Changes to a minibinder against a Toll/interleukin-1 receptor domain-containing protein

The target was a Toll/interleukin-1 receptor domain-containing protein from Chloroflexota.

Target sequence: MENPQAVWTRRGMPATRGECPDCGGTIFRMGRTELHDGLQQPDAVQVAGNQRLKLNSNTVYINFANADHDIAHQLAHDLEKVGIAVWLHEHQPDDVQWAGGVHPALTECRNMVYVLSAAALKDEAVDAACQYFKAHHKPVVIAQVEQADPPDTIRRSPRYDMLADYKLAFRRLVQDLSE

Starting binder sequence: SLIRRLLRKYSRRAGSQYEHTFEQLLEMIFELVRRGEASRRNIENLFDDFRDMFGESLDDVFDEMEREVERALFQ

In silico complex, binder last:
Amino acid sequence: MENPQAVWTRRGMPATRGECPDCGGTIFRMGRTELHDGLQQPDAVQVAGNQRLKLNSNTVYINFANADHDIAHQLAHDLEKVGIAVWLHEHQPDDVQWAGGVHPALTECRNMVYVLSAAALKDEAVDAACQYFKAHHKPVVIAQVEQADPPDTIRRSPRYDMLADYKLAFRRLVQDLSE
Amino acid sequence: SLIRRLLRKYSRRAGSQYEHTFEQLLEMIFELVRRGEASRRNIENLFDDFRDMFGESLDDVFDEMEREVERALFQ
Repeated sequence: MENPQAVWTRRGMPATRGECPDCGGTIFRMGRTELHDGLQQPDAVQVAGNQRLKLNSNTVYINFANADHDIAHQLAHDLEKVGIAVWLHEHQPDDVQWAGGVHPALTECRNMVYVLSAAALKDEAVDAACQYFKAHHKPVVIAQVEQADPPDTIRRSPRYDMLADYKLAFRRLVQDLSE
Repeated sequence: SLIRRLLRKYSRRAGSQYEHTFEQLLEMIFELVRRGEASRRNIENLFDDFRDMFGESLDDVFDEMEREVERALFQ
């Protein structure tokens, strides 16, 4: 294994990512190494509570900027009340090198709700998550909480105007997510 | 014998570059069995860790391998 790098699985288990000296392909090995010394083990990422991650296909990724914290949490709470599992992606420094190359919630969530605001349009983490979903052909729907134009990559995504009438927009959003 | 059959089968299916990964997975399963710790939960957790390392690219391979291992251990 060449160029070994300490990584962590979504369960917080240590592993090493490197290159095969024969073919140059990416290889992994489970287990803690000296490369993990001084690194803080992350908490397990549990997208749908205690359910096995591979069996949960409908969890919704709530993609929002810090400025939209209150409305994003309200939306997440309301979605859970109608039986839709959510991942509310709290903004924090992401120093963790995940074994899958990206935060596990990006790979596990099938649908994204993009919370559209001026702040969201300027947020690099929000944009990166949105780009990941589009690159992997996963649906994005827009919950508009301010007057703003969506980024080009989701210009044609369904848009629900939470600013004008939250209850009506929420019901229509839920219908979209349930299809 | 079961371990060697699974290793050959799934290395051939997924590609020889994954042989060392599958070998480690199967060795870790054997260790769980040897220690009397091969519960369904422990087997599932181990497969979940290995799935995570490859994103979605080997999910079908790990799904089939996991079903075969579970049949051998828990039928």

All structures and binding outcomes described here were predicted by computer, and none was measured.

The first variant changed the binder from D to E at position 49, in helix 3, and predicted affinity fell sharply. D49 had hydrogen-bonded to target T9, formed a salt bridge with target R11 and rested against target M13 and M30. With glutamate, the binder could not be placed reliably. The charge was unchanged, which suggested that the site had little room for a longer side chain.

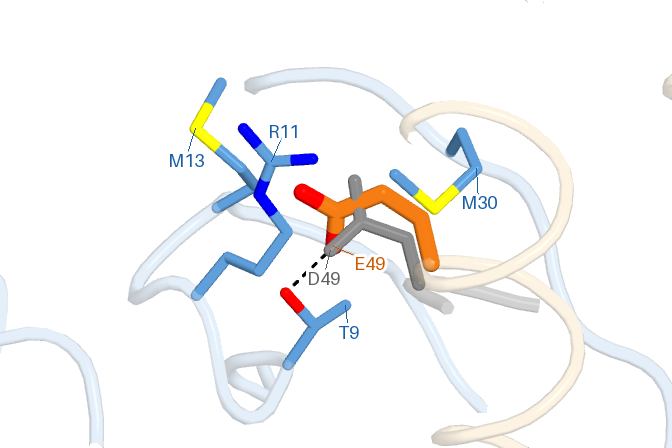
D to E at binder position 49, with the old side chain in gray, the new one in orange and target T9, R11, M13 and M30 in blue. Dashes in these pictures mark polar contacts in a single prediction; the text counts only contacts that most of the models share.

Changing E to Q at position 66, in helix 4, decreased predicted affinity relative to the starting design. E66 had formed a salt bridge with target R52, whereas the neutral amide found no lasting partner. Losing that charge pair may have contributed, although this did not show it to be essential.

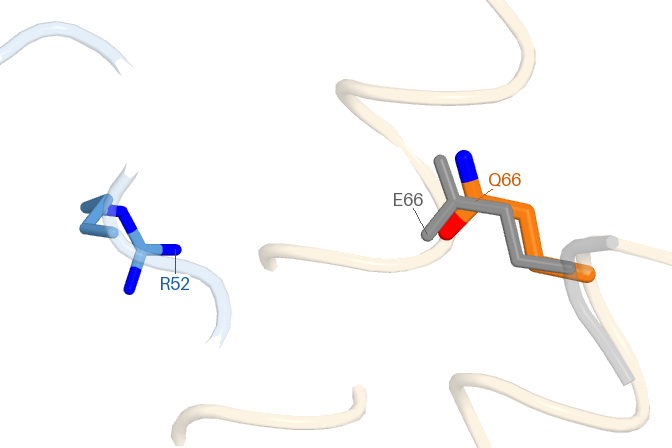
E to Q at binder position 66, with target R52.

A variant combining Q to R at position 24, in helix 2, with F to Y at position 47, in helix 3, ranked far worse. Q24 had lain against target R29 and M30 and hydrogen-bonded to the M30 backbone, but arginine only grazed M30. Either ring at position 47 made marginal contact with target R52. Position 24 thus seemed the likelier cause, though the changes were not separated.

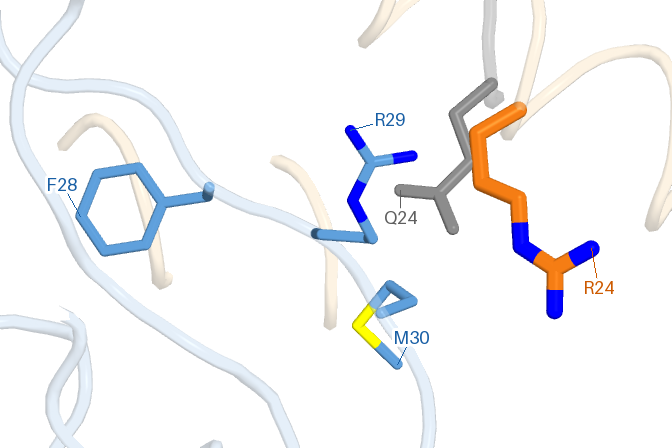
Q to R at binder position 24, with target F28, R29 and M30.

With F to Y at position 50, in helix 3, and E to K at position 56, in the following loop, predicted affinity fell. Y50 lay against target M30 as F50 had. Unlike E56, which had no stable partner, K56 reached target T107 and formed a salt bridge with target E108. Elsewhere, binder Q24 lost its packing against target M30, and binder D63 its salt bridge with target K54. These losses may have outweighed the gain, but neither change could be singled out.

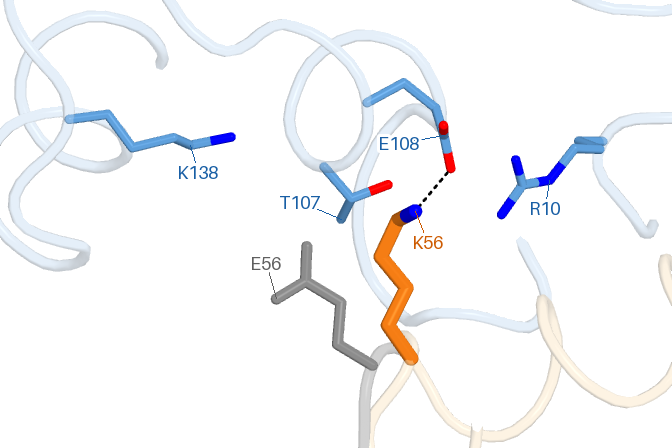
E to K at binder position 56, with target R10, T107, E108 and K138.

The next variant paired Q to K at position 24 with D to N at position 52, in helix 3, and predicted affinity decreased greatly. D52 had touched target T9 and held target R10 through a salt bridge and a hydrogen bond to its backbone. No dependable binding arrangement emerged. Both changes made the binder more positive near target arginines, a possible source of the decrease.

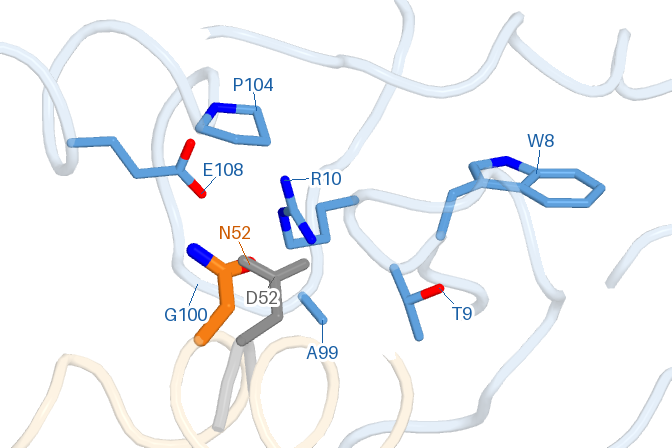
D to N at binder position 52, with nearby target residues including T9 and R10.

Changing D to Y at position 49 gave a variant that ranked far worse than the starting design. The modelled complex was too uncertain for contacts to be assigned. A bulky, neutral ring probably could neither fit where aspartate had sat among target T9, R11, M13 and M30 nor replace its salt bridge.

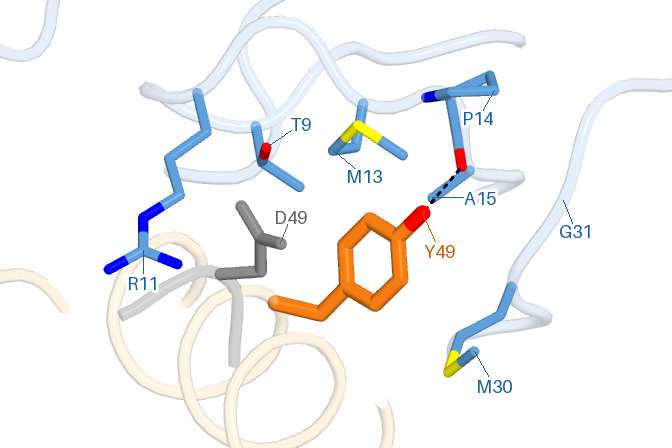
D to Y at binder position 49, with target residues including T9, R11, M13 and M30.

Two changes in helix 2, Q to L at position 17 and Q to N at position 24, left predicted affinity about the same. Q17 had only brushed target C23 and I27, while leucine settled against target C20, C23 and G25. N24 retained the contact with target R29 and the hydrogen bond to the target M30 backbone, but no longer packed against M30. New contacts elsewhere, including a salt bridge from binder E27 to target R29, brought no net benefit, and the changes were not kept.

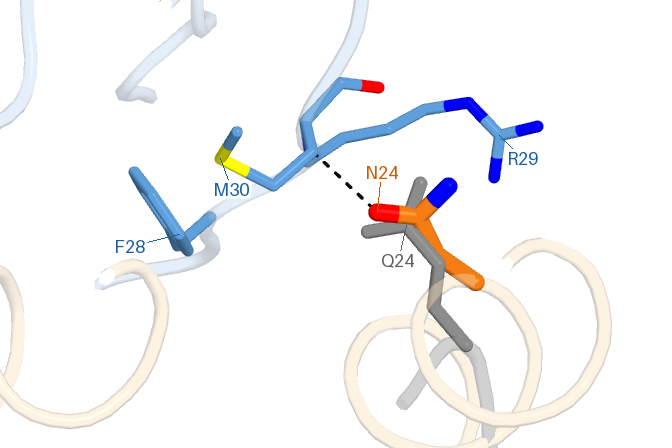
Q to N at binder position 24, with target F28, R29 and M30.

After a change of E to Y at position 66, predicted affinity decreased. Tyrosine made no persistent contact in place of the salt bridge to target R52. Binder T21 gained a hydrogen bond to the target F28 backbone, but binder M28 and D63 lost contacts with target M30 and K54, respectively, so the effect may not have been purely local.

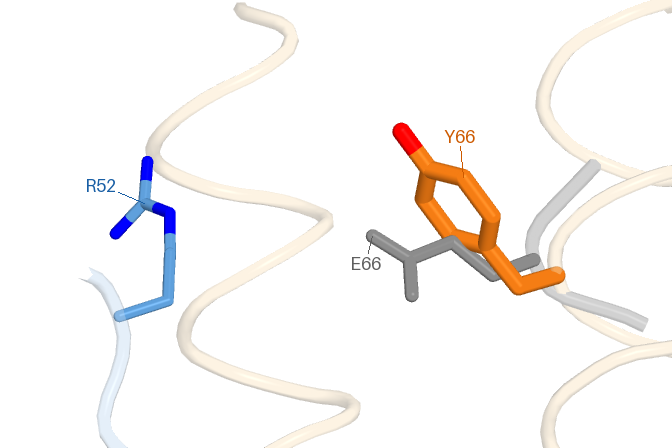
E to Y at binder position 66, with target R52.

Combining Q to K at position 24 with D to Y at position 52 caused a large fall in predicted affinity. K24 still touched target M30 but lacked glutamine's hydrogen bond. Y52 gave up the salt bridge with target R10, reached target A99, G100, P104 and T107, and hydrogen-bonded to the backbone of target G100 and V102. The binder shifted, and its E44 lost a salt bridge with target R52. The new contacts apparently did not compensate for the disturbed ones.

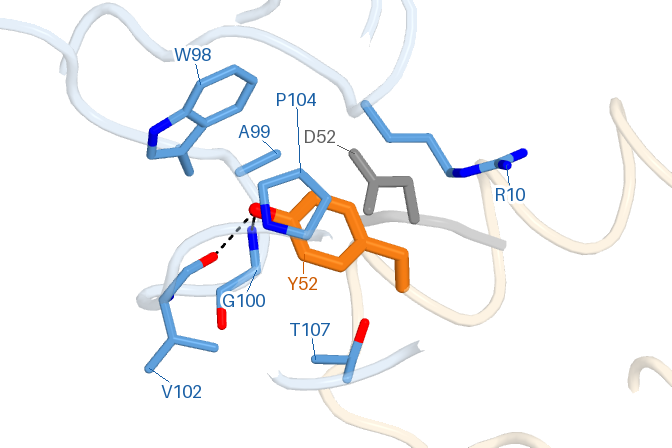
D to Y at binder position 52, with target residues including R10, G100, V102 and P104.

A single change of Q to Y at position 17 ranked about level with the starting design and was not retained. Where glutamine had made only glancing contact, tyrosine lay against target C23 and G25 and hydrogen-bonded to the target T26 backbone. Extra packing here seemed to add little.

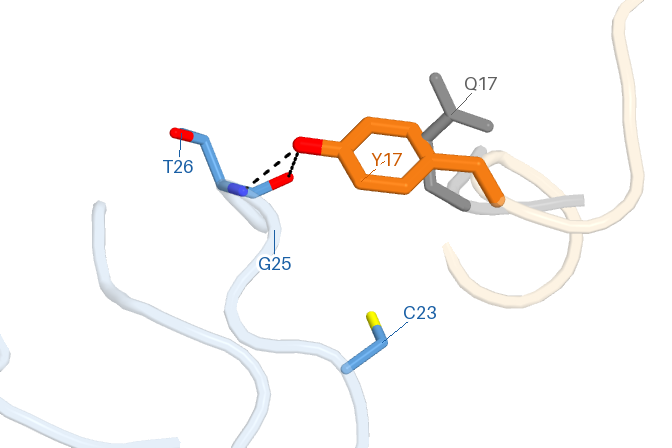
Q to Y at binder position 17, with target C23, G25 and T26.

With F to Y at position 50 and M to F at position 53, both in helix 3, predicted affinity rose. Y50 kept the contact with target M30 and added target F28. M53 had touched target F28, M30 and A99, whereas F53 met target R17, T26, F28 and A99. Binder T21 also gained a hydrogen bond to the target F28 backbone. The two rings may have covered the surface around that phenylalanine more fully, although their contributions were not separated. This variant became the best design so far, and both changes were carried forward.

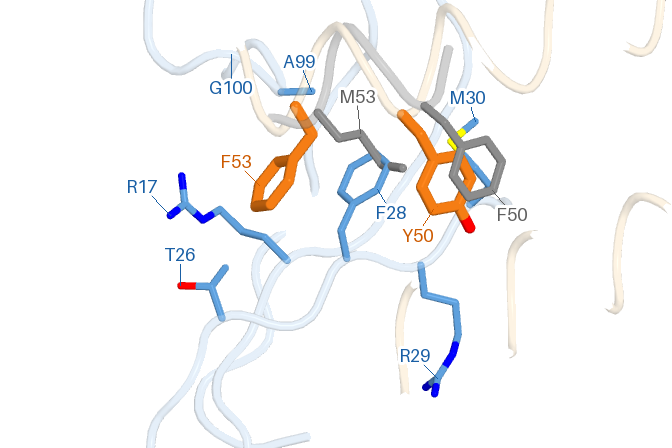
F to Y at binder position 50 and M to F at position 53, with target residues including R17, T26, F28 and M30.

On that background, E to T at position 44, in helix 3, together with F to L at position 53 ranked far worse. Threonine lost the packing and salt bridge that E44 had made with target R52, and leucine reached only target F28 and M30. The salt bridge from binder D48 to target R52 also disappeared, as did the contact of binder Y50 with target F28. Losses at either patch could have been responsible.

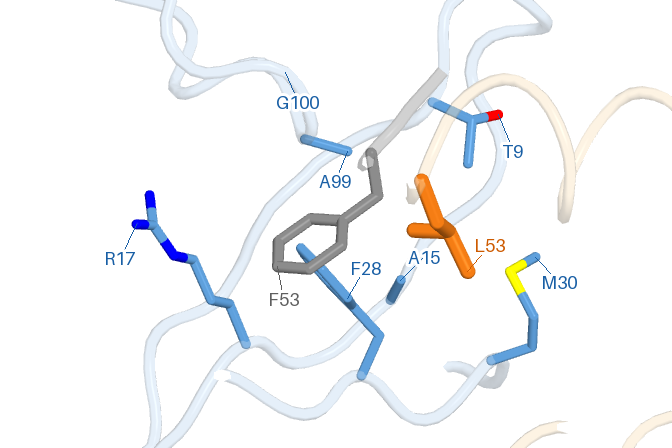
F to L at binder position 53, with target residues including R17, F28, M30 and A99.

Changing D to Q at position 49 decreased predicted affinity steeply. Aspartate had still been bonded to target T9 and R11, whereas the glutamine variant had no trustworthy placement. Together with the glutamate and tyrosine results, this suggested a need for a short side chain, probably an acidic one.

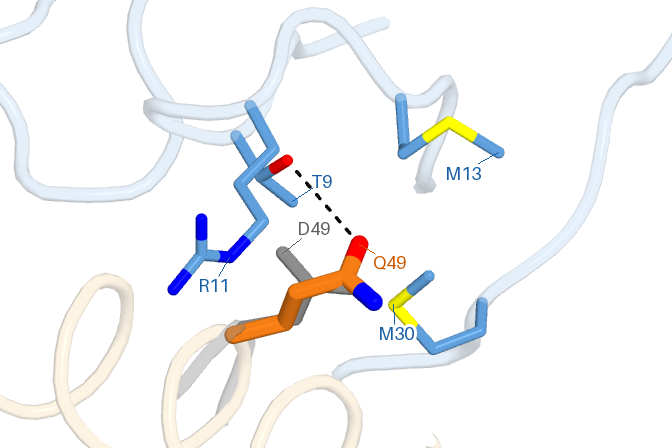
D to Q at binder position 49, with target T9, R11, M13 and M30.

A change of M to D at position 28, in helix 2, increased predicted affinity. Methionine had packed against target M30, which aspartate scarcely reached, so local contacts did not explain the gain. Elsewhere, binder Q17 formed a backbone-to-backbone hydrogen bond with target T26, binder D48 and D49 gained contacts with target R11 and M13, respectively, and binder R51 no longer sat near the similarly charged target R52 and K54. Added negative charge may have suited this arginine-rich surface. The change was kept in the new best design so far.

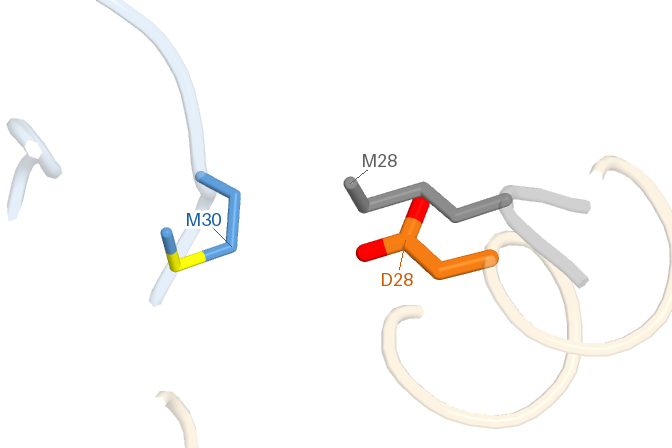
M to D at binder position 28, with target M30.

With E to K at position 66, predicted affinity was essentially unchanged. Lysine lost the salt bridge to target R52 and lay near the positive target K54, while binder E44 and D48 also lost their bridges to R52. The contacts did not account for this tolerance, which argued against a strict need for an acid here. E66 was retained.

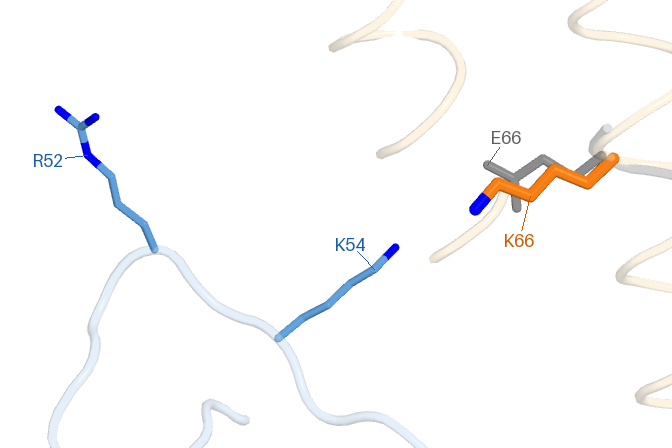
E to K at binder position 66, with target R52 and K54.

Made alone, the change of F to L at position 53 ranked far worse than the best design so far. Phenylalanine had spanned target R17, T26, I27 and F28, but leucine touched only F28, and binder E56 lost its packing against target T107 and Y132. Hydrophobicity alone appeared insufficient without the reach of the flat ring.

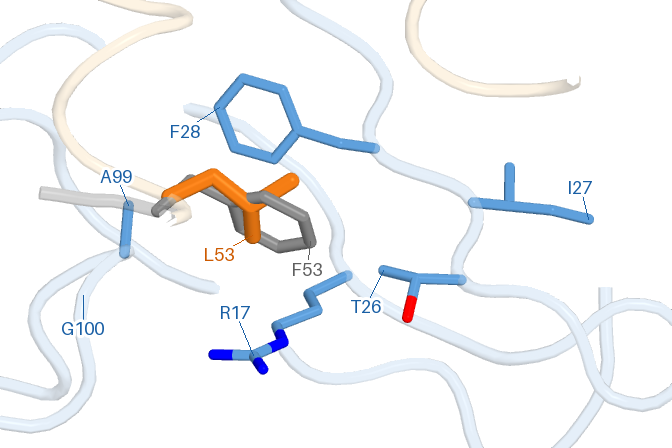
F to L at binder position 53, with target residues including R17, T26, I27 and F28.

Following a change of E to L at position 66, predicted affinity fell. Leucine had no stable target contact to replace the bridge to R52, and binder F53 exchanged target T26 for A99. All three neutral replacements had ranked worse while lysine had not, so the lost salt bridge was at most a partial explanation.

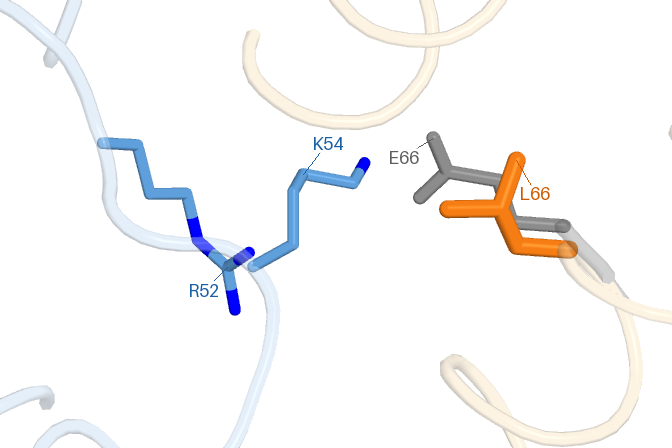
E to L at binder position 66, with target R52 and K54.

Changing F to V at position 53 produced a large decrease in predicted affinity. Valine touched target F28 and A99 but lost R17, T26 and I27. The binder moved, bringing its F54 against target T26 and F28, breaking the backbone hydrogen bond from its Q17 and returning its R51 to the vicinity of target R52. The small, branched side chain probably could not fill the space left by the ring.

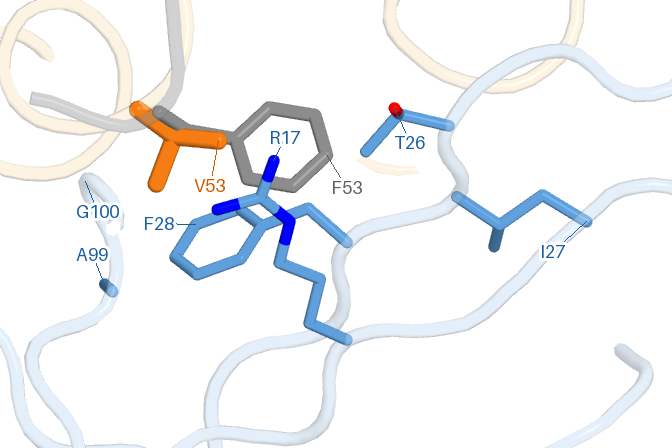
F to V at binder position 53, with target residues including R17, T26, F28 and A99.

The best design overall carried M to D at position 28, F to Y at position 50 and M to F at position 53. It ranked far better than the starting design, and its interface was predicted with confidence.

Final binder sequence: SLIRRLLRKYSRRAGSQYEHTFEQLLEDIFELVRRGEASRRNIENLFDDYRDFFGESLDDVFDEMEREVERALFQ

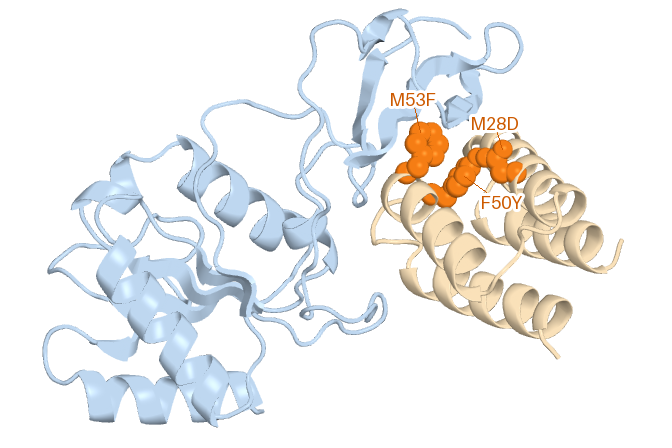
The final complex, with the target in pale blue, the binder in pale orange and the side chains changed from the start as orange spheres.

Overall, the predictions favored a binder whose helix 3 combined aromatic packing with acidic side chains. They favored phenylalanine at position 53, across target R17, T26, I27 and F28, alongside a ring at position 50 against target F28 and M30, and aspartate at position 49 for target T9 and R11. Around this core, binder D52 paired with target R10, binder E56 with target K138, and binder E44, D48, E66 and E70 with target R52, although most of these acids were not tested individually. In helix 2, aspartate was preferred to methionine at position 28, an amide appeared to suit position 24, and added packing at position 17 brought no gain. The predictions disfavored longer side chains at position 49, smaller aliphatic ones at 53 and neutral ones at 66. Positive residues at 24 and loss of the acid at 44 or 52 also looked unfavorable, though only on the evidence of combined changes.